Student: A methionine lies on a strand in the middle of this site, with valines for neighbours. The target is a MOSC domain-containing protein from Prosthecobacter, possibly just one domain of it.

Its sequence is: MPVLEAIYIAPARGQPMQRVERVVAMAGQGLVGDRYAAGLGYYSGRYDCEVTLIEAEVLESVAGEDHLPVLEGQHRRNLVTRGLDLRSLQGQRLKIGEVLLEYHRPRPPCDYLQRITQPGMTKALGRGAGIGMRVICGGLLREGMVINVEETASFTRWLP

The starting minibinder, 88 residues long, is: GATREDLRNYFEEKKDEIFSLKNSNDEELAADLVYFFIERGYSSPDDMAMRFARIMDRLAPGLSREQRRILREFAVGVLDLIWDMDYD

Computed backbone of the complex, before any changes:
Amino acid sequence: MPVLEAIYIAPARGQPMQRVERVVAMAGQGLVGDRYAAGLGYYSGRYDCEVTLIEAEVLESVAGEDHLPVLEGQHRRNLVTRGLDLRSLQGQRLKIGEVLLEYHRPRPPCDYLQRITQPGMTKALGRGAGIGMRVICGGLLREGMVINVEETASFTRWLP
Amino acid sequence: GATREDLRNYFEEKKDEIFSLKNSNDEELAADLVYFFIERGYSSPDDMAMRFARIMDRLAPGLSREQRRILREFAVGVLDLIWDMDYD
């Protein structure tokens, strides 16, 4: 079963991501207490992601095979998943407890990530650097919750 | 820890700003919002946080970018208090 393994937020711009046991998601907003978007607010217009996700499997590979420090939030993504192929989620939603997330876009690594970690981080993560999702329904997120993959509701309204 | 009076005082400080986000005659939403801050007997901080999140989701539709930022800042303050409170 896919699970939400870890949750990270950035309480202020430029601060390390902090692992938290729980967080509230707000529809159309993202995670309460996550100052990542606020610290990058001039990038948060119509092209921003409300929540970011990355696979634990990718992080373990980067840590173990590329010897890069990524296991303690250095990846700067909000939600660490296990047992889920995030790149396959186009057109899909994730249900986690009462929270409903909808695929928005891929999140490739950027120069900022490499500047605050180590050379080679961008290359090591590659296309496994995660995705962005929108919060459709808010609620409580807690580490260990099961993730259910669902189709986008608007798509299902077309089916006879 | 924080008290229910701290939570009510925070809401009183912010309520005009929050009510300005919803220019409607939605009396049920307004009452639910007020009731959330005066209610007693929540069983846990997680239950209170979930109820708060549901109210926030009802407030969020149709907000501008600036209005969403206002709502988010309000939510930070409320949740900080919720998770700092002692429950009876």

How do they meet?

Tutor: Every structure and effect here is computed rather than measured, with outcomes resting on how a structure prediction model scores the interface. The binder's third and fourth helices lie across that methionine, Met26, and the target's Val24, Val32 and Leu140. Charged target residues, Arg22, Glu98 and Arg142, border this nonpolar surface.

Student: What does Trp83→Phe do in the binder's fourth helix?

Tutor: Computed binding goes down. Trp83 rests against the target's Arg22 and Val24, and with phenylalanine the binder cannot be placed reliably. The smaller ring may cover too little of that patch. The starting design stays.

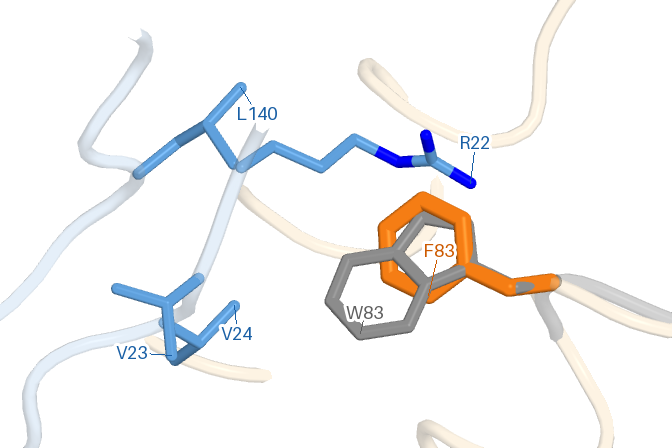
Trp83→Phe laid onto the earlier pose, with the old side chain gray, the new one orange, and target Arg22, Val24 and Leu140 blue. These views use one predicted model apiece and draw its polar contacts as dashes; the text goes by what most predictions agree on, which may be fewer bonds.

Student: And Ile38→Tyr, in the second helix?

Tutor: It is predicted to be beneficial and is carried forward. Neither side chain touches the target steadily, although binder Ala60 gains contact with target Gln29. The effect may be indirect, perhaps through how the helices settle together.

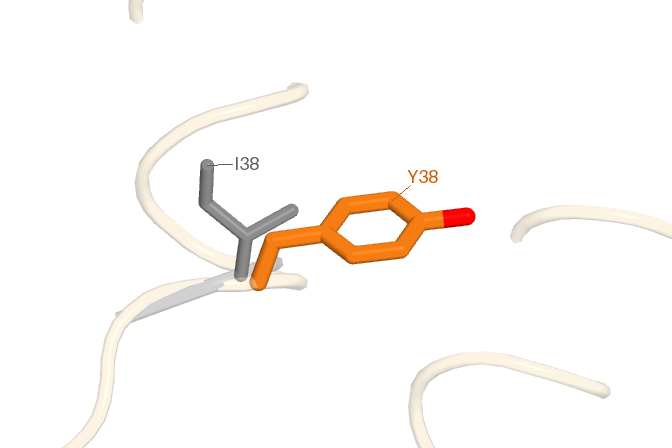
Ile38→Tyr, with no target residue near enough to draw.

Student: With that tyrosine in place, what about Trp83→Met?

Tutor: The variant comes out far behind in the prediction. Tryptophan here lies against target Arg22 and Leu140, whereas methionine leaves the binding arrangement uncertain. A flexible chain is probably a poor replacement for a broad, rigid ring.

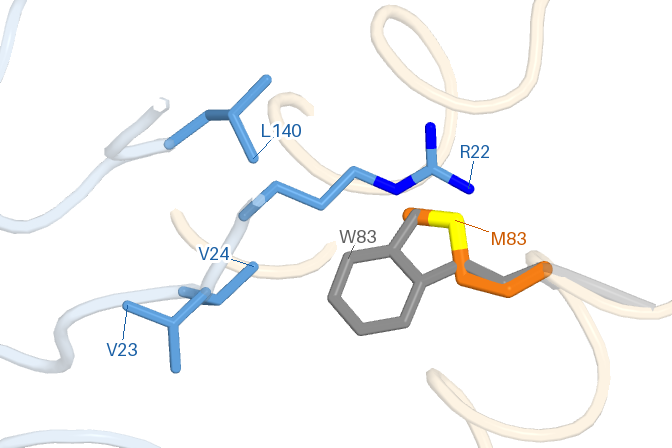
Trp83→Met overlaid on the earlier pose, beside target Arg22, Val24 and Leu140.

Student: How does Arg68→Tyr fare in the fourth helix?

Tutor: It is far inferior by the score. The arginine lies along target Gln29, and no dependable complex emerges with tyrosine. A stiff ring may fail to follow a polar surface that a long, flexible side chain can.

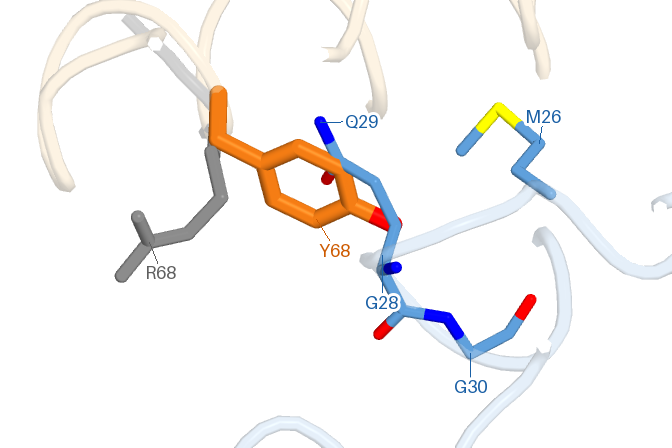
Arg68→Tyr placed on the earlier pose, near target Met26 and Gln29.

Student: What happens with Arg54→Ser, in the third helix?

Tutor: Computed binding drops sharply. Arg54 forms a salt bridge with target Glu98 and a hydrogen bond to the backbone of target Gly138. Serine has neither the charge nor the reach, which plausibly explains why this variant finds no convincing placement.

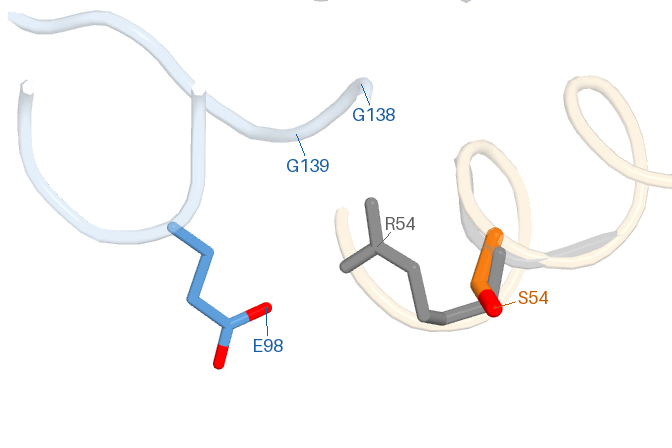
Arg54→Ser on the earlier pose, with target Glu98, Gly138 and Gly139.

Student: And Ala75→Leu, in the fourth helix?

Tutor: That is predicted to be strongly deleterious. Alanine sits against target Val32, and with leucine the model loses confidence in the docking. I infer that the helix lies too close to the target there to fit a larger side chain.

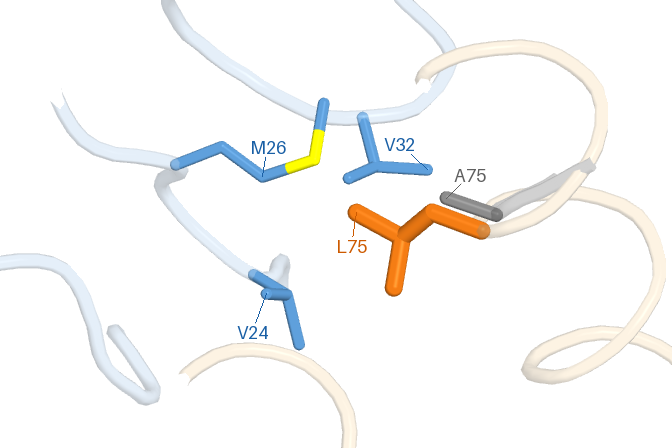
Ala75→Leu superimposed on the earlier pose, among target Val24, Met26 and Val32.

Student: What about Val76→Phe, next door?

Tutor: It falls far behind the best design so far in the prediction. Val76 also touches target Val32, while the phenylalanine variant has no trustworthy fit. Both side chains are nonpolar, so bulk or shape is the likelier problem.

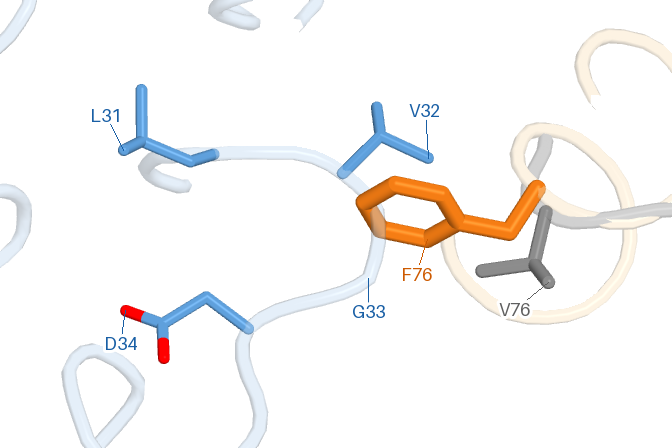
Val76→Phe laid onto the earlier pose, by target Leu31, Val32, Gly33 and Asp34.

Student: A turn further along, what does Leu79→Val do?

Tutor: Computed binding goes up, and Val79 joins Tyr38 in the best design so far. Valine keeps leucine's contacts with target Val24 and Val32, though binder Ala60 no longer meets target Gln29. A shorter nonpolar side chain may let the helix seat more comfortably over those valines.

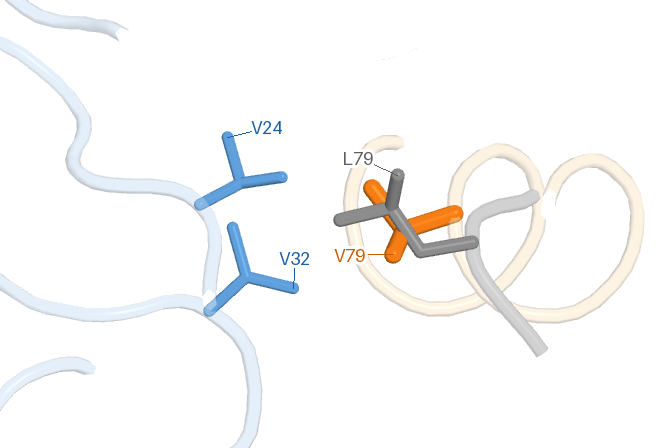
Leu79→Val with target Val24 and Val32.

Student: And Pro45→Ala, in the third helix?

Tutor: This variant is superior by the score, so the alanine stays. Either residue only grazes target Arg22, and the contacts do not explain the gain. Replacing proline frees the backbone from its ring, which might help the helix adjust.

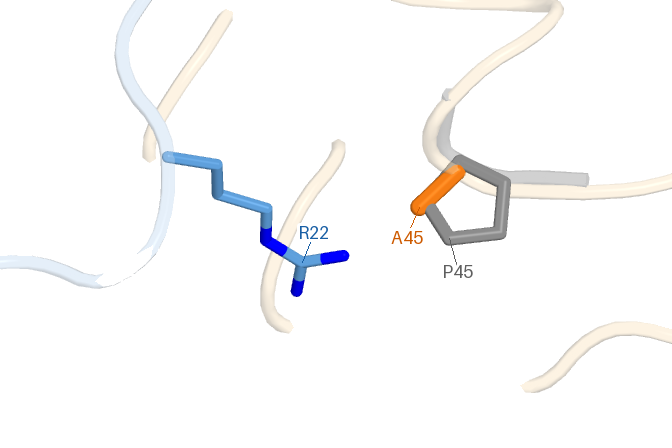
Pro45→Ala near target Arg22.

Student: How does Trp83→Phe behave in this updated design?

Tutor: Computed binding goes down steeply. Phenylalanine still meets target Arg22 and Val24 but loses tryptophan's contact with Leu140. Binder Arg72 also loses its hydrogen bond to the backbone of target Ala37, suggesting that the disturbance spreads along the helix.

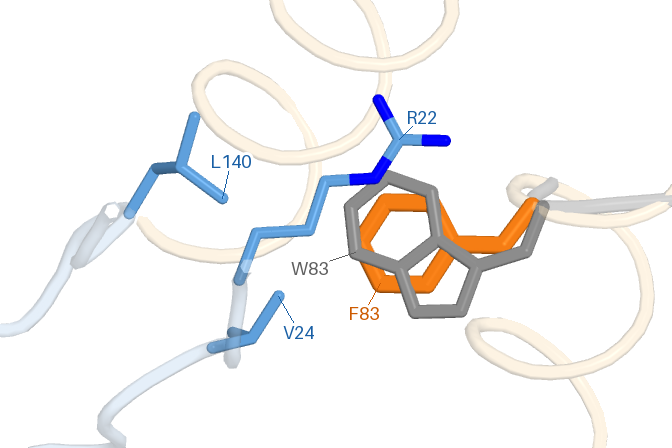
Trp83→Phe with target Arg22, Val24 and Leu140.

Student: What of Ala53→Phe, in the third helix?

Tutor: The prediction puts it far behind. Ala53 nestles against target Gly139, and with phenylalanine the binder's position becomes unreliable. Alanine facing glycine lets backbones approach closely, probably leaving no room for a ring.

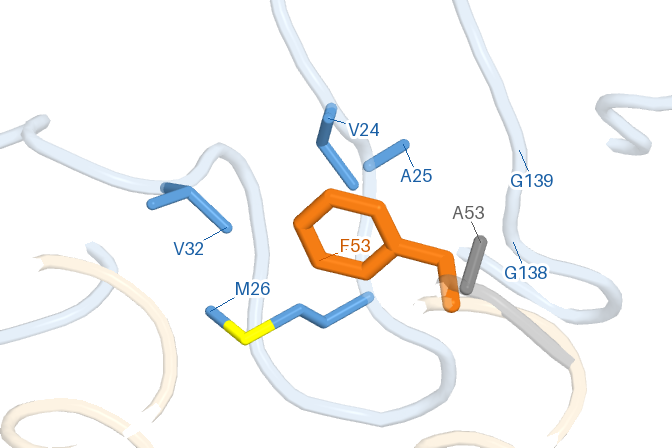
Ala53→Phe overlaid on the earlier pose, near target Val24, Met26, Gly138 and Gly139.

Student: And Met50→Ile, on the same helix?

Tutor: It comes out ahead in the prediction and is kept alongside Tyr38, Ala45 and Val79. Both side chains lean on target Leu140, so the partner is unchanged. The branched, less flexible isoleucine may simply present a better-shaped nonpolar surface.

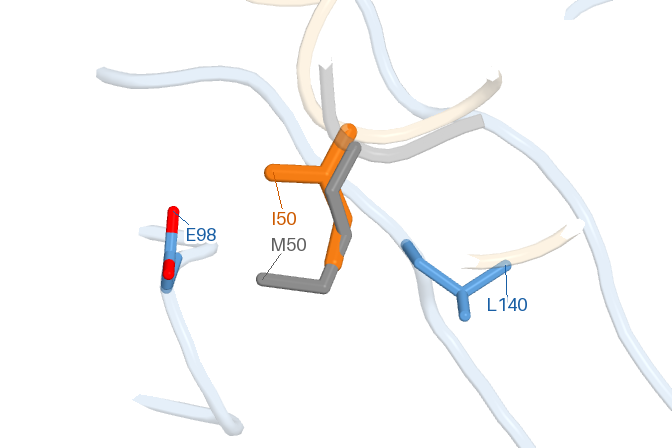
Met50→Ile beside target Glu98 and Leu140.

Student: What does Asn25→Lys do, in a binder loop?

Tutor: It is predicted to be neutral and is not adopted. Neither residue has a lasting contact with the target, so the added charge presumably has nothing to pair with there.

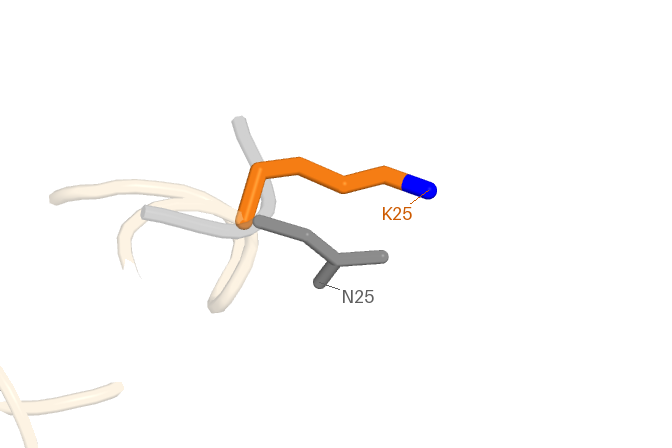
Asn25→Lys, with no target residue within drawing range.

Student: How about Arg54→Lys?

Tutor: The variant is about level by the score, and arginine stays. Arginine's salt bridge with target Glu98 gives way to a hydrogen bond from lysine to the backbone of target Gly138. Taken with the serine result, this suggests that a long, positive hydrogen-bond donor matters more than that particular salt bridge.

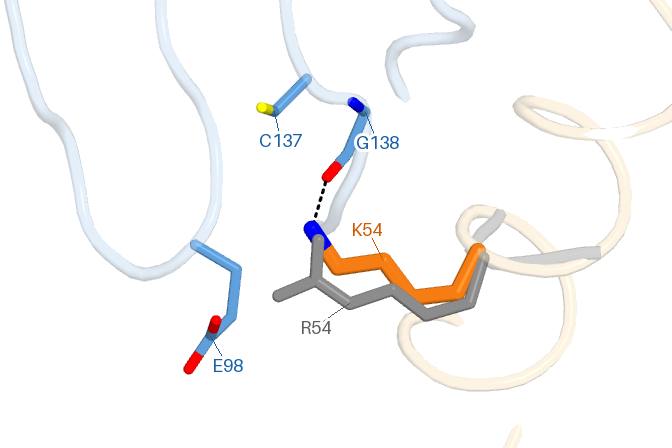
Arg54→Lys with target Glu98, Cys137 and Gly138.

Student: And Trp83→Phe, now that the binder has Ile50?

Tutor: It is inferior by the score. This time phenylalanine retains tryptophan's target partners, Arg22, Val24 and Leu140, so losing Leu140 cannot be the general explanation. The greater area of tryptophan's double ring is a reason that would fit every variant at this position.

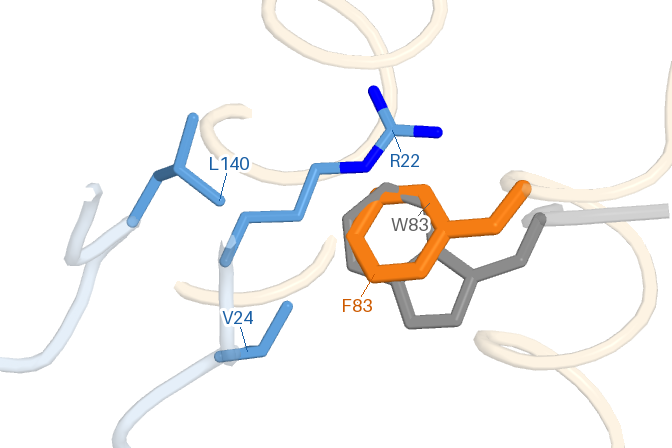
Trp83→Phe beside target Arg22, Val24 and Leu140.

Student: What happens with Ser20→Ala, in the first helix?

Tutor: Computed binding is essentially unchanged, and serine remains. Neither side chain engages the target consistently, so the hydroxyl appears to matter little to the interface.

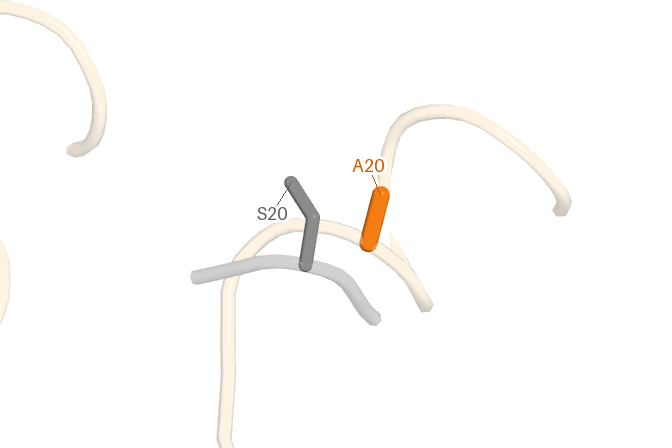
Ser20→Ala, with no target residue close enough to show.

Student: Which design is best overall?

Tutor: The one carrying Ile38→Tyr + Pro45→Ala + Met50→Ile + Leu79→Val. It is far superior to the start by the score, and its interface is predicted with confidence.

Its sequence is: GATREDLRNYFEEKKDEIFSLKNSNDEELAADLVYFFYERGYSSADDMAIRFARIMDRLAPGLSREQRRILREFAVGVVDLIWDMDYD

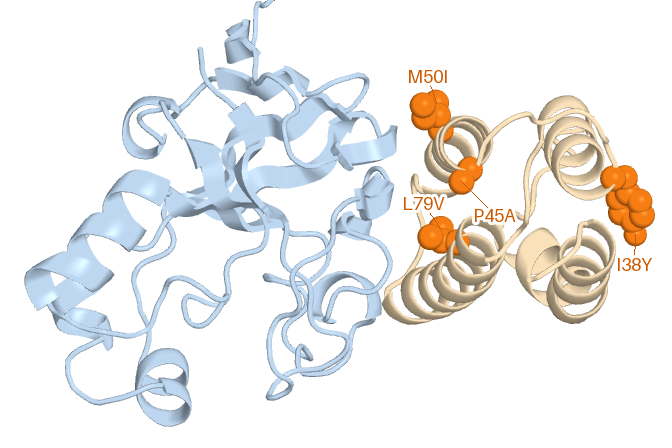
The whole final complex, with the target pale blue, the binder pale orange, and side chains that differ from the start as orange spheres.

Student: So what does this target want from a binder?

Tutor: The predictions favor two helices lying close against its strands, with compact nonpolar side chains in the middle. On the binder, that means Ala53 against target Gly139, Ala75 against Met26 and Val32, Val76 against Val32, Val79 over Val24 and Val32, and Ile50 on Leu140. The place for a broad ring is binder position 83, where tryptophan spans target Arg22, Val24 and Leu140.

Around that centre, they favor long, positive binder side chains: arginine or lysine at 54, near target Glu98 and Gly138, and arginine at 68, along target Gln29. Other modelled contacts are untested by substitution. Binder Asp46 pairs with target Arg22 and Arg142, binder Asp57 hydrogen-bonds to the backbone of target Ala27 and Gly138, and binder Met56 and Leu71 cover target Met26. Tyrosine at binder position 38 and alanine at 45 are also favored, though they make little or no direct contact.

The predictions argue against bulky replacements at binder positions 53, 75 and 76, serine at 54, tyrosine at 68, and trading Trp83 for a smaller side chain.